The target is an MmcQ/YjbR family DNA-binding protein from Listeria. A nanobody binds, in the modelled complex, across a mostly helical site where nonpolar side chains lie among charged and polar ones.

Target sequence: MNYEQTLQEKVALCLTLQGAKETFPFDNKMHALTIGGKIFALIHMYHGDLFVSVKCQPEKIDQLRDEYQSIIPGYHLNKKHWITLVINEKYDVEPKIEMALIQNSYQLIFDKLPKKAQYTVKFSTND

Starting nanobody: QVQLVESGGGSVQAGGSLRLSCAASGSISNLVLVGWFRQAPGKEREGVAALGTSSGITYYADSVKGRFTVSLDNAKNTVYLQMNSLKPEDTALYYCAAFRLRRGGGGSTKGRPYWGQGTQVTVSA

Folding the sequences together gives this model.
């Protein structure tokens, strides 16, 4: 697996979502994907694995972790509200589920934005 | 250094099909994702479908899942969007966009895909 190329693919996928921006609030290796200044995905390498952390409804986290060995509690984030997809040679999350989790995180963050920020996100360009 | 040219748009009745093409040229060897976007008058540009160029993994918006298919012809450097069971709400200007592998760390907040100029799709009731 080419981890740098896979990382860039996941970043690009997040950037297809309306108003998404890539930022580096911690260091240049931690890719924070934001809307309205709020993170909906955090993407980085950790000990040789690719980590993709996304927000999730607390009531769904236990079931996801039971079903997928590659899903763990959020790293660096509130574990009640965040999960991490651990991408390596044993990755077990299907692409459709992965995309659904990313989209779900986007929606959860969007729904909590102030109305002005929601408007700005809806009418921003994906430049 | 990447040029994208869309084609295949047109007018069709609801239930019909169209196939869009996005021909890529220039420095294309390190693209990581190519996606299709659309924008209807007075609405936001939205992602429709995307394809990981090395992984072959395809991604779809819920509104088009099961109706649209994205594919790649490496020999022609062309990405296709097959659109079936078209609905009036699919009426939009369709763009392709390509994301390049960025080297040397990501200090920039202005990552920029390359965009085509778009092709119009109109679906009448």
């Amino acid at each position: 697996m080419n981890y740098e190329q896979t990382l860039q693919e996941k970043v690009a996928l997040c950037l297809t979502l309306q108003g998404a921006k890539e930022t580096f609030p911690f260091d240049n290796k931690m890719h924070a994907l934001t809307i309205g200044g709020k993170i909906f995905a955090l993407i980085h390498m950790y000990h040789g694995d690719l980590f993709v952390s996304v927000k999730c409804q607390p009531e769904k986290i236990d079931q996801l972790r039971d079903e997928y060995q590659s899903i763990i509690p959020g790293y660096h984030l509130n574990k009640k509200h965040w999960i991490t997809l651990v991408i390596n040679e044993k990755y077990d999350v299907e692409p459709k589920i992965e995309m659904a989790l990313i989209q779900n995180s986007y929606q959860l963050i969007f729904d909590k934005l102030p109305k002005k920020a929601q408007y700005t996100v809806k009418f921003s360009t994906n430049d | 250094q990447v040029q994208l040219v869309e084609s295949g748009g047109g007018s069709v009745q609801a239930g019909g099909s169209l196939r869009l093409s996005c021909a890529a040229s220039g420095s294309i060897s390190n693209l990581v994702l190519v996606g299709w976007f659309r924008q209807a008058p007075g609405k936001e540009r939205e992602g429709v479908a995307a394809l990981g160029t090395s992984s072959g993994i395809t991604y779809y918006a819920d509104s088009v899942k099961g109706r649209f298919t994205v594919s790649l012809d490496n020999a022609k450097n062309t990405v296709y969007l097959q659109m079936n069971s078209l609905k009036p709400e699919d009426t939009a200007l369709y763009y392709c966009a390509a994301f390049r592998l960025r080297r040397g760390g990501g200090g920039s907040t202005k990552g920029r895909p390359y965009w085509g100029q778009g092709t119009q799709v109109t679906v009448s009731a």

Every structure and effect on binding here comes from computation, not experiment. Numbering runs sequentially along each chain, without an antibody scheme. Each step changes binder residues in the incumbent, the best design so far.

Which way does affinity move with valine in place of Tyr59 and lysine in place of Thr109? Tyr59 hydrogen-bonds to the target's Glu9 and rests against Leu13 and Met99; Thr109 grazes Glu22.

Prediction: Neither way, roughly, so the incumbent stays. Val59 keeps only target Met99, and Lys109 has no lasting contact. New binder backbone bonds to target Glu9 may compensate.

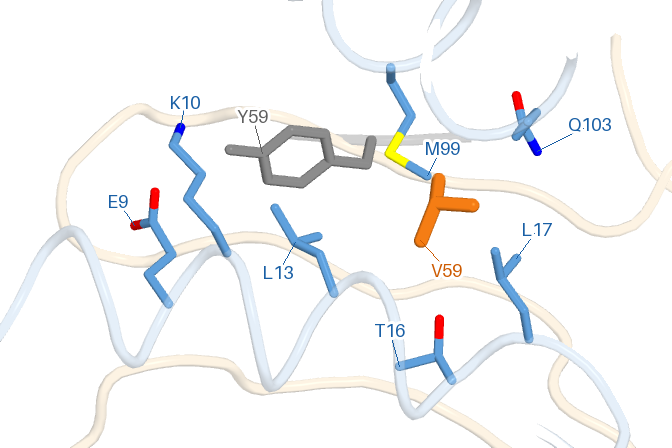
Valine (orange) in place of Tyr59 (gray), with target Glu9, Leu13 and Met99 (blue). Dashes in these pictures mark polar contacts in a single prediction; the description keeps to bonds found in a majority of the models.

What do tyrosine in place of Val32 and glutamate in place of Ile57 do to binding? The originals touch target Gln8 and Pro95, respectively.

Prediction: They impair it severely, leaving no reliable pose. Tyrosine may crowd the helix, or glutamate may repel the target's nearby acidic residues.

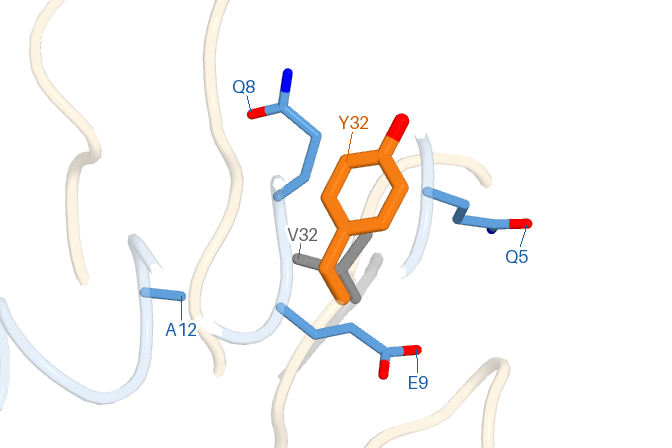
Tyrosine in place of Val32, with target Gln8 and Glu9.

Do threonine in place of Phe99 and tyrosine in place of Leu101 make a weaker binder? Phe99 covers target Ala12, Leu15 and Thr16; Leu101 meets Gln8.

Prediction: Yes, much weaker. The pose shifts, Tyr101 still meets target Gln8, and Thr99 reaches only Ala12. Losing the ring's broad nonpolar cover probably contributes.

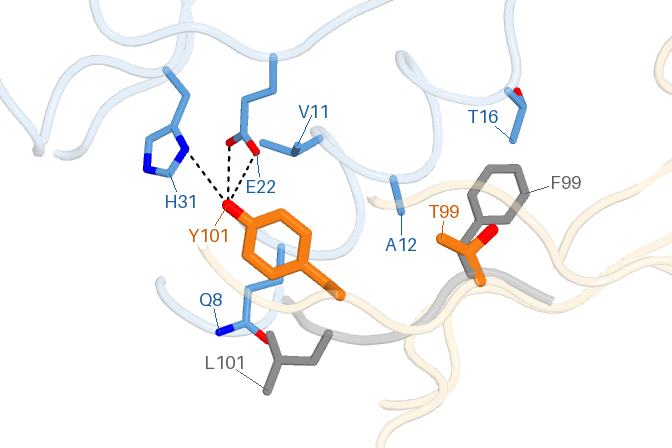
Threonine and tyrosine in place of Phe99 and Leu101, old binder overlaid on the new pose, with target Gln8, Ala12 and Thr16.

Could proline in place of Gly106 and threonine in place of Ser108 cost some grip? Gly106 brushes target Phe24; Ser108 has no stable partner.

Prediction: No, the grip stays about the same, and neither change is kept. Pro106 meets target Asn28 and Thr108 remains free, while packing lost elsewhere may cancel any gain.

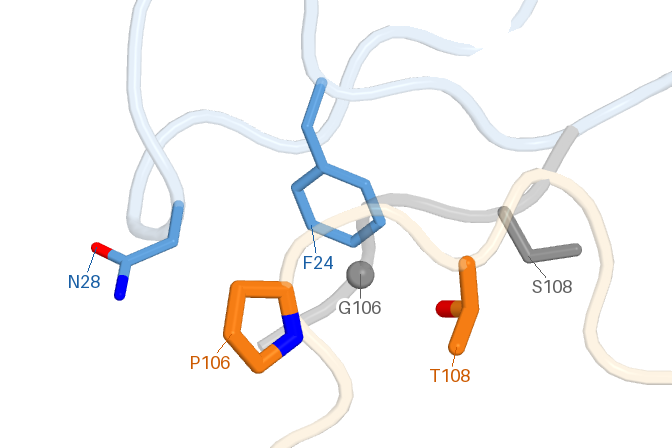
Proline and threonine in place of Gly106 and Ser108, old binder overlaid on the new pose, with target Phe24 and Asn28.

Does binding go down with histidine in place of both Val32 and Ser55? Val32 lies against target Gln8; Ser55 hydrogen-bonds to Glu9.

Prediction: Yes, sharply, and no dependable pose emerges. The rings may be too bulky so close to the helix.

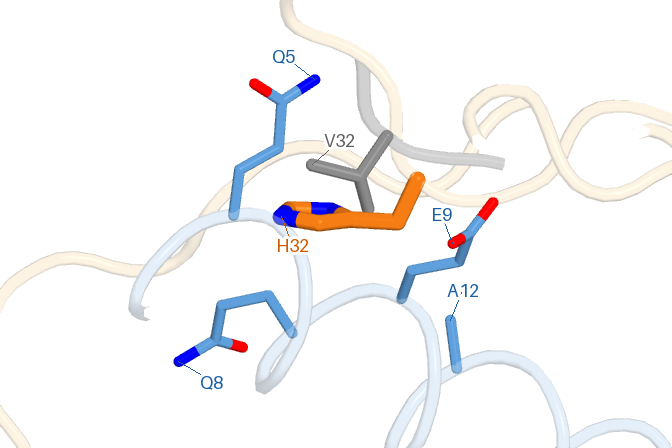
Histidine in place of Val32, with target Gln8 and Glu9.

Where does affinity go with arginine in place of Ile57 and serine in place of Gly106? Ile57 leans on target Pro95; Gly106 skims Phe24.

Prediction: Upward, and both changes carry forward. Arg57 forms a salt bridge with target Glu98, hydrogen-bonds to Val93's backbone and lies along Glu94 and Pro95, despite Lys10's positive charge nearby. The binder's Tyr59 switches its hydrogen bond from target Glu9 to Glu98. Ser106 makes no lasting contact, so arginine is the likelier contributor, though it is not tested alone.

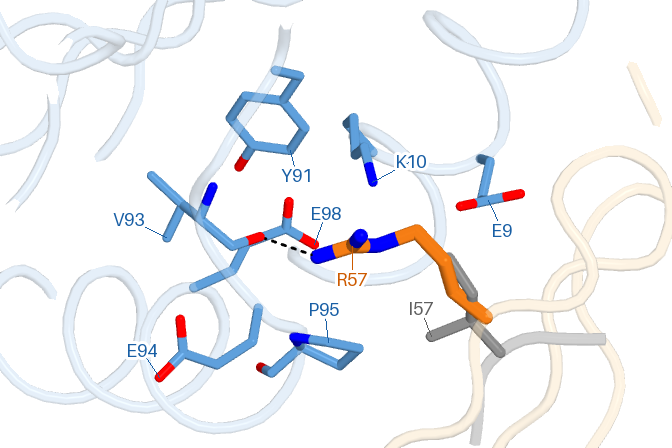
Arginine in place of Ile57, with target Val93, Glu94, Pro95 and Glu98.

How do isoleucine in place of Leu33 and methionine in place of Arg57 affect binding? Leu33 sits on target Ala12 and Leu13; Arg57 pairs with Glu98.

Prediction: They impair it greatly, with no convincing pose. Methionine cannot form the salt bridge, and isoleucine's branching may fit poorly.

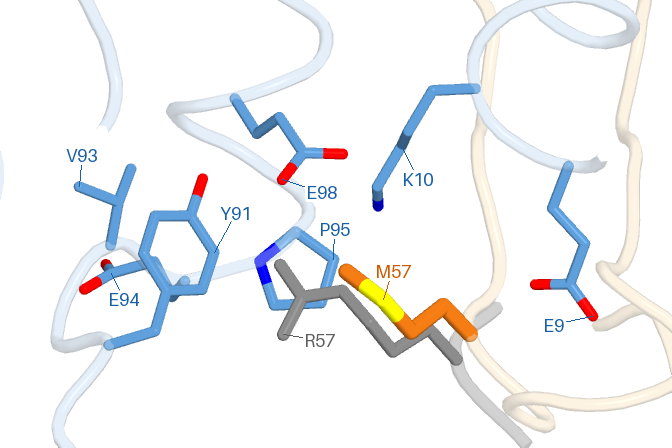
Methionine in place of Arg57, with target Pro95 and Glu98.

Is the binder weaker with proline in place of Arg100 and serine in place of Gly105? Arg100 has no consistent contact; Gly105 grazes target Phe24 and Asn28.

Prediction: Stronger, in fact, and both changes join the incumbent. Pro100 only brushes target Gln8, and Ser105 Asn28, while the binder's Arg112 gains packing against target Asp127. These contacts explain little; proline may stiffen the CDR3 loop.

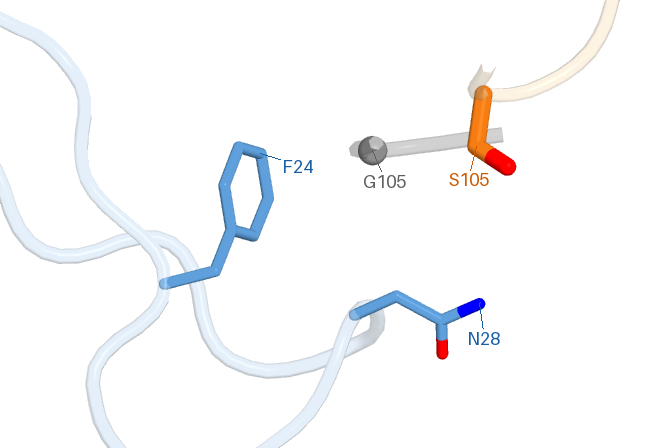
Serine in place of Gly105, with target Phe24 and Asn28.

Could glycine in place of Ser105 and lysine in place of Arg112 loosen the grip? Ser105 skims target Asn28; Arg112 touches Asp127 and hydrogen-bonds to its backbone.

Prediction: No, it holds about as before, and the incumbent stays. Gly105 grazes target Phe24 and Lys112 loses Asp127, suggesting that contact is dispensable or offset elsewhere.

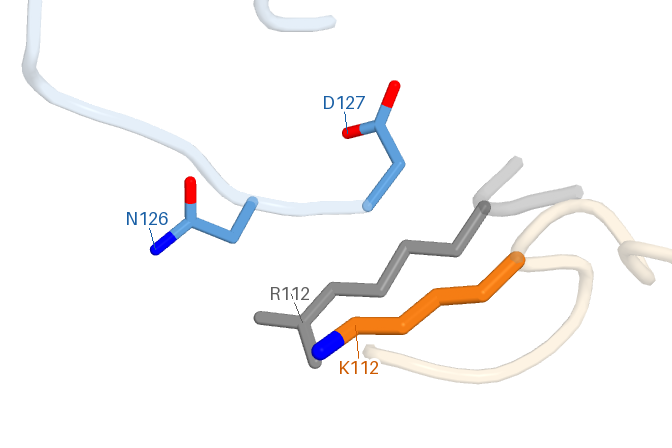
Lysine in place of Arg112, with target Asn126 and Asp127.

Does binding fall with arginine in place of Leu33 and threonine in place of Ser105? Leu33 contacts target Ala12 and Leu13; Ser105 just reaches Asn28.

Prediction: Yes, steeply, with no trustworthy pose. Burying a charge against that nonpolar patch is a plausible cause.

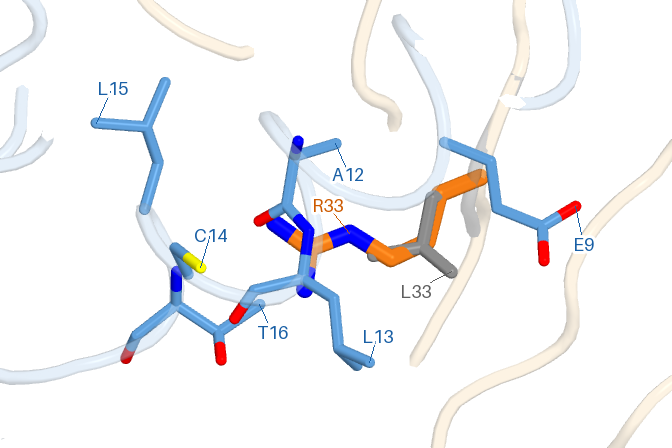
Arginine in place of Leu33, overlaid on the earlier pose, with target Ala12 and Leu13.

How does affinity shift with phenylalanine in place of Tyr59 and lysine in place of Arg112? Tyr59 now hydrogen-bonds to target Lys10 and Glu98, nestled among Leu13, Pro95 and Met99; Arg112 holds Asp127.

Prediction: Far downward. Phe59 keeps the packing and Lys112 still touches target Asp127, but their hydrogen bonds vanish. Since Lys112 is tolerated in an earlier step, the missing hydroxyl is the main suspect.

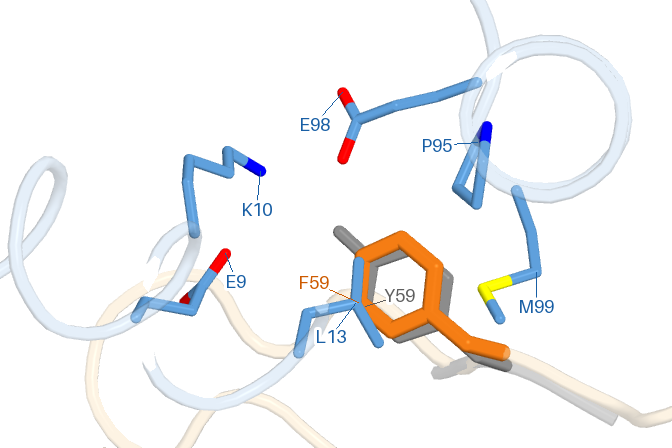
Phenylalanine in place of Tyr59, with target Lys10 and Glu98.

What happens to binding with asparagine in place of Thr53 and glycine in place of Tyr59? Thr53 brushes target Glu9; Tyr59 links Lys10 and Glu98.

Prediction: It suffers badly. Asn53 still brushes target Glu9, but Gly59 scarcely reaches Met99. Valine's earlier tolerance suggests that Tyr59 matters more once it bonds alongside Arg57.

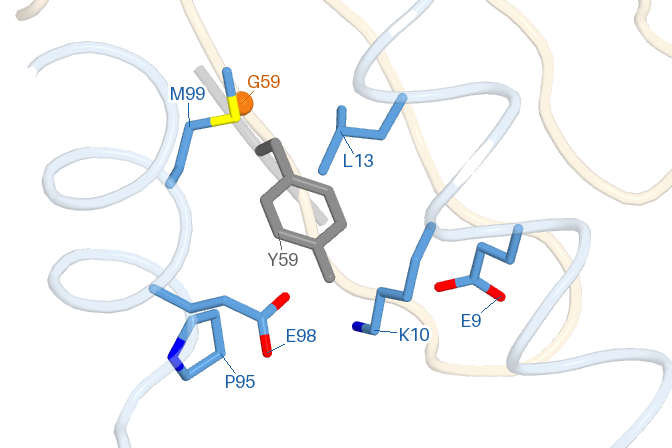
Glycine in place of Tyr59, with target Lys10, Glu98 and Met99.

Do isoleucine in place of Leu33 and valine in place of Thr58 weaken the binder? Leu33 covers target Ala12 and Leu13; Thr58 grazes Pro95.

Prediction: Yes, it is weaker. Val58 still grazes target Pro95, while Ile33 keeps Ala12 but trades Leu13 for Glu9. Shape seems to matter even between equally greasy side chains.

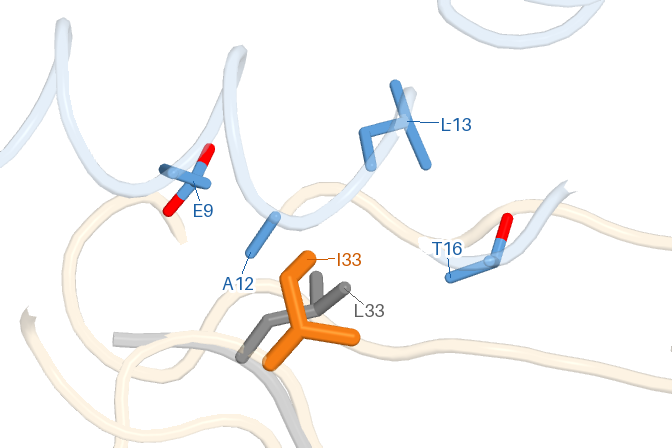
Isoleucine in place of Leu33, with target Glu9, Ala12 and Leu13.

Might tyrosine in place of both Arg57 and Phe99 cost some grip? Arg57 engages target Val93, Glu94, Pro95 and Glu98; Phe99 spans Ala12, Leu15 and Thr16.

Prediction: Yes, the grip loosens. Tyr57 retains only target Pro95, and Tyr99 loses Leu15. Either the missing salt bridge or poorer packing could be responsible.

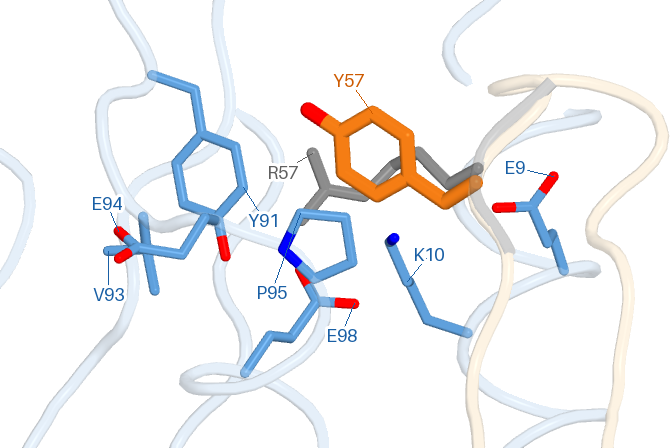
Tyrosine in place of Arg57, with target Pro95 and Glu98.

Does binding drop with glutamine in place of Leu33 and phenylalanine in place of Tyr59? Both originals touch target Leu13, and Tyr59 bonds to Lys10 and Glu98.

Prediction: Yes, drastically, with no credible pose. A polar amide on nonpolar surface may compound the hydroxyl's loss.

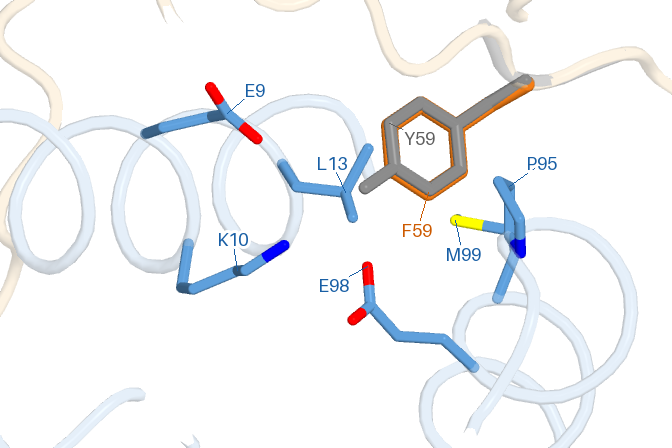
Phenylalanine in place of Tyr59, overlaid on the earlier pose, with target Lys10, Leu13 and Glu98.

The best design carries Arg57, Pro100, Ser105 and Ser106, and is predicted to bind far better than the starting nanobody.

Final sequence: QVQLVESGGGSVQAGGSLRLSCAASGSISNLVLVGWFRQAPGKEREGVAALGTSSGRTYYADSVKGRFTVSLDNAKNTVYLQMNSLKPEDTALYYCAAFPLRRGSSGSTKGRPYWGQGTQVTVSA

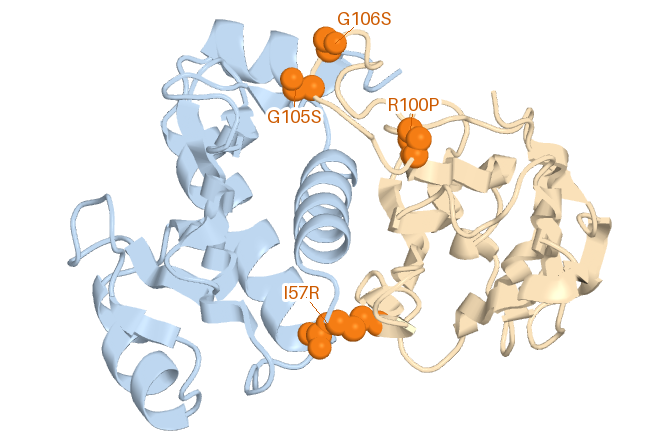
The final complex, target pale blue and binder pale orange, with changed side chains as orange spheres.

The predictions favor a well-fitted nonpolar center: binder Leu33 on target Ala12 and Leu13, and binder Phe99 across Ala12, Leu15 and Thr16. Beside it, they favor a long, positive arginine at binder position 57 and a tyrosine, hydroxyl included, at 59, both engaging target Glu98.

Binder positions 32 and 55 seem best kept small. The CDR3 stretch from 105 to 112 appears more forgiving, and Pro100 with Ser105 helps as a pair. Because changes come in twos, individual blame is uncertain, but the predictions argue against charge, polarity or altered branching at 33, a neutral or acidic replacement for Arg57, and a smaller or more polar side chain at 99.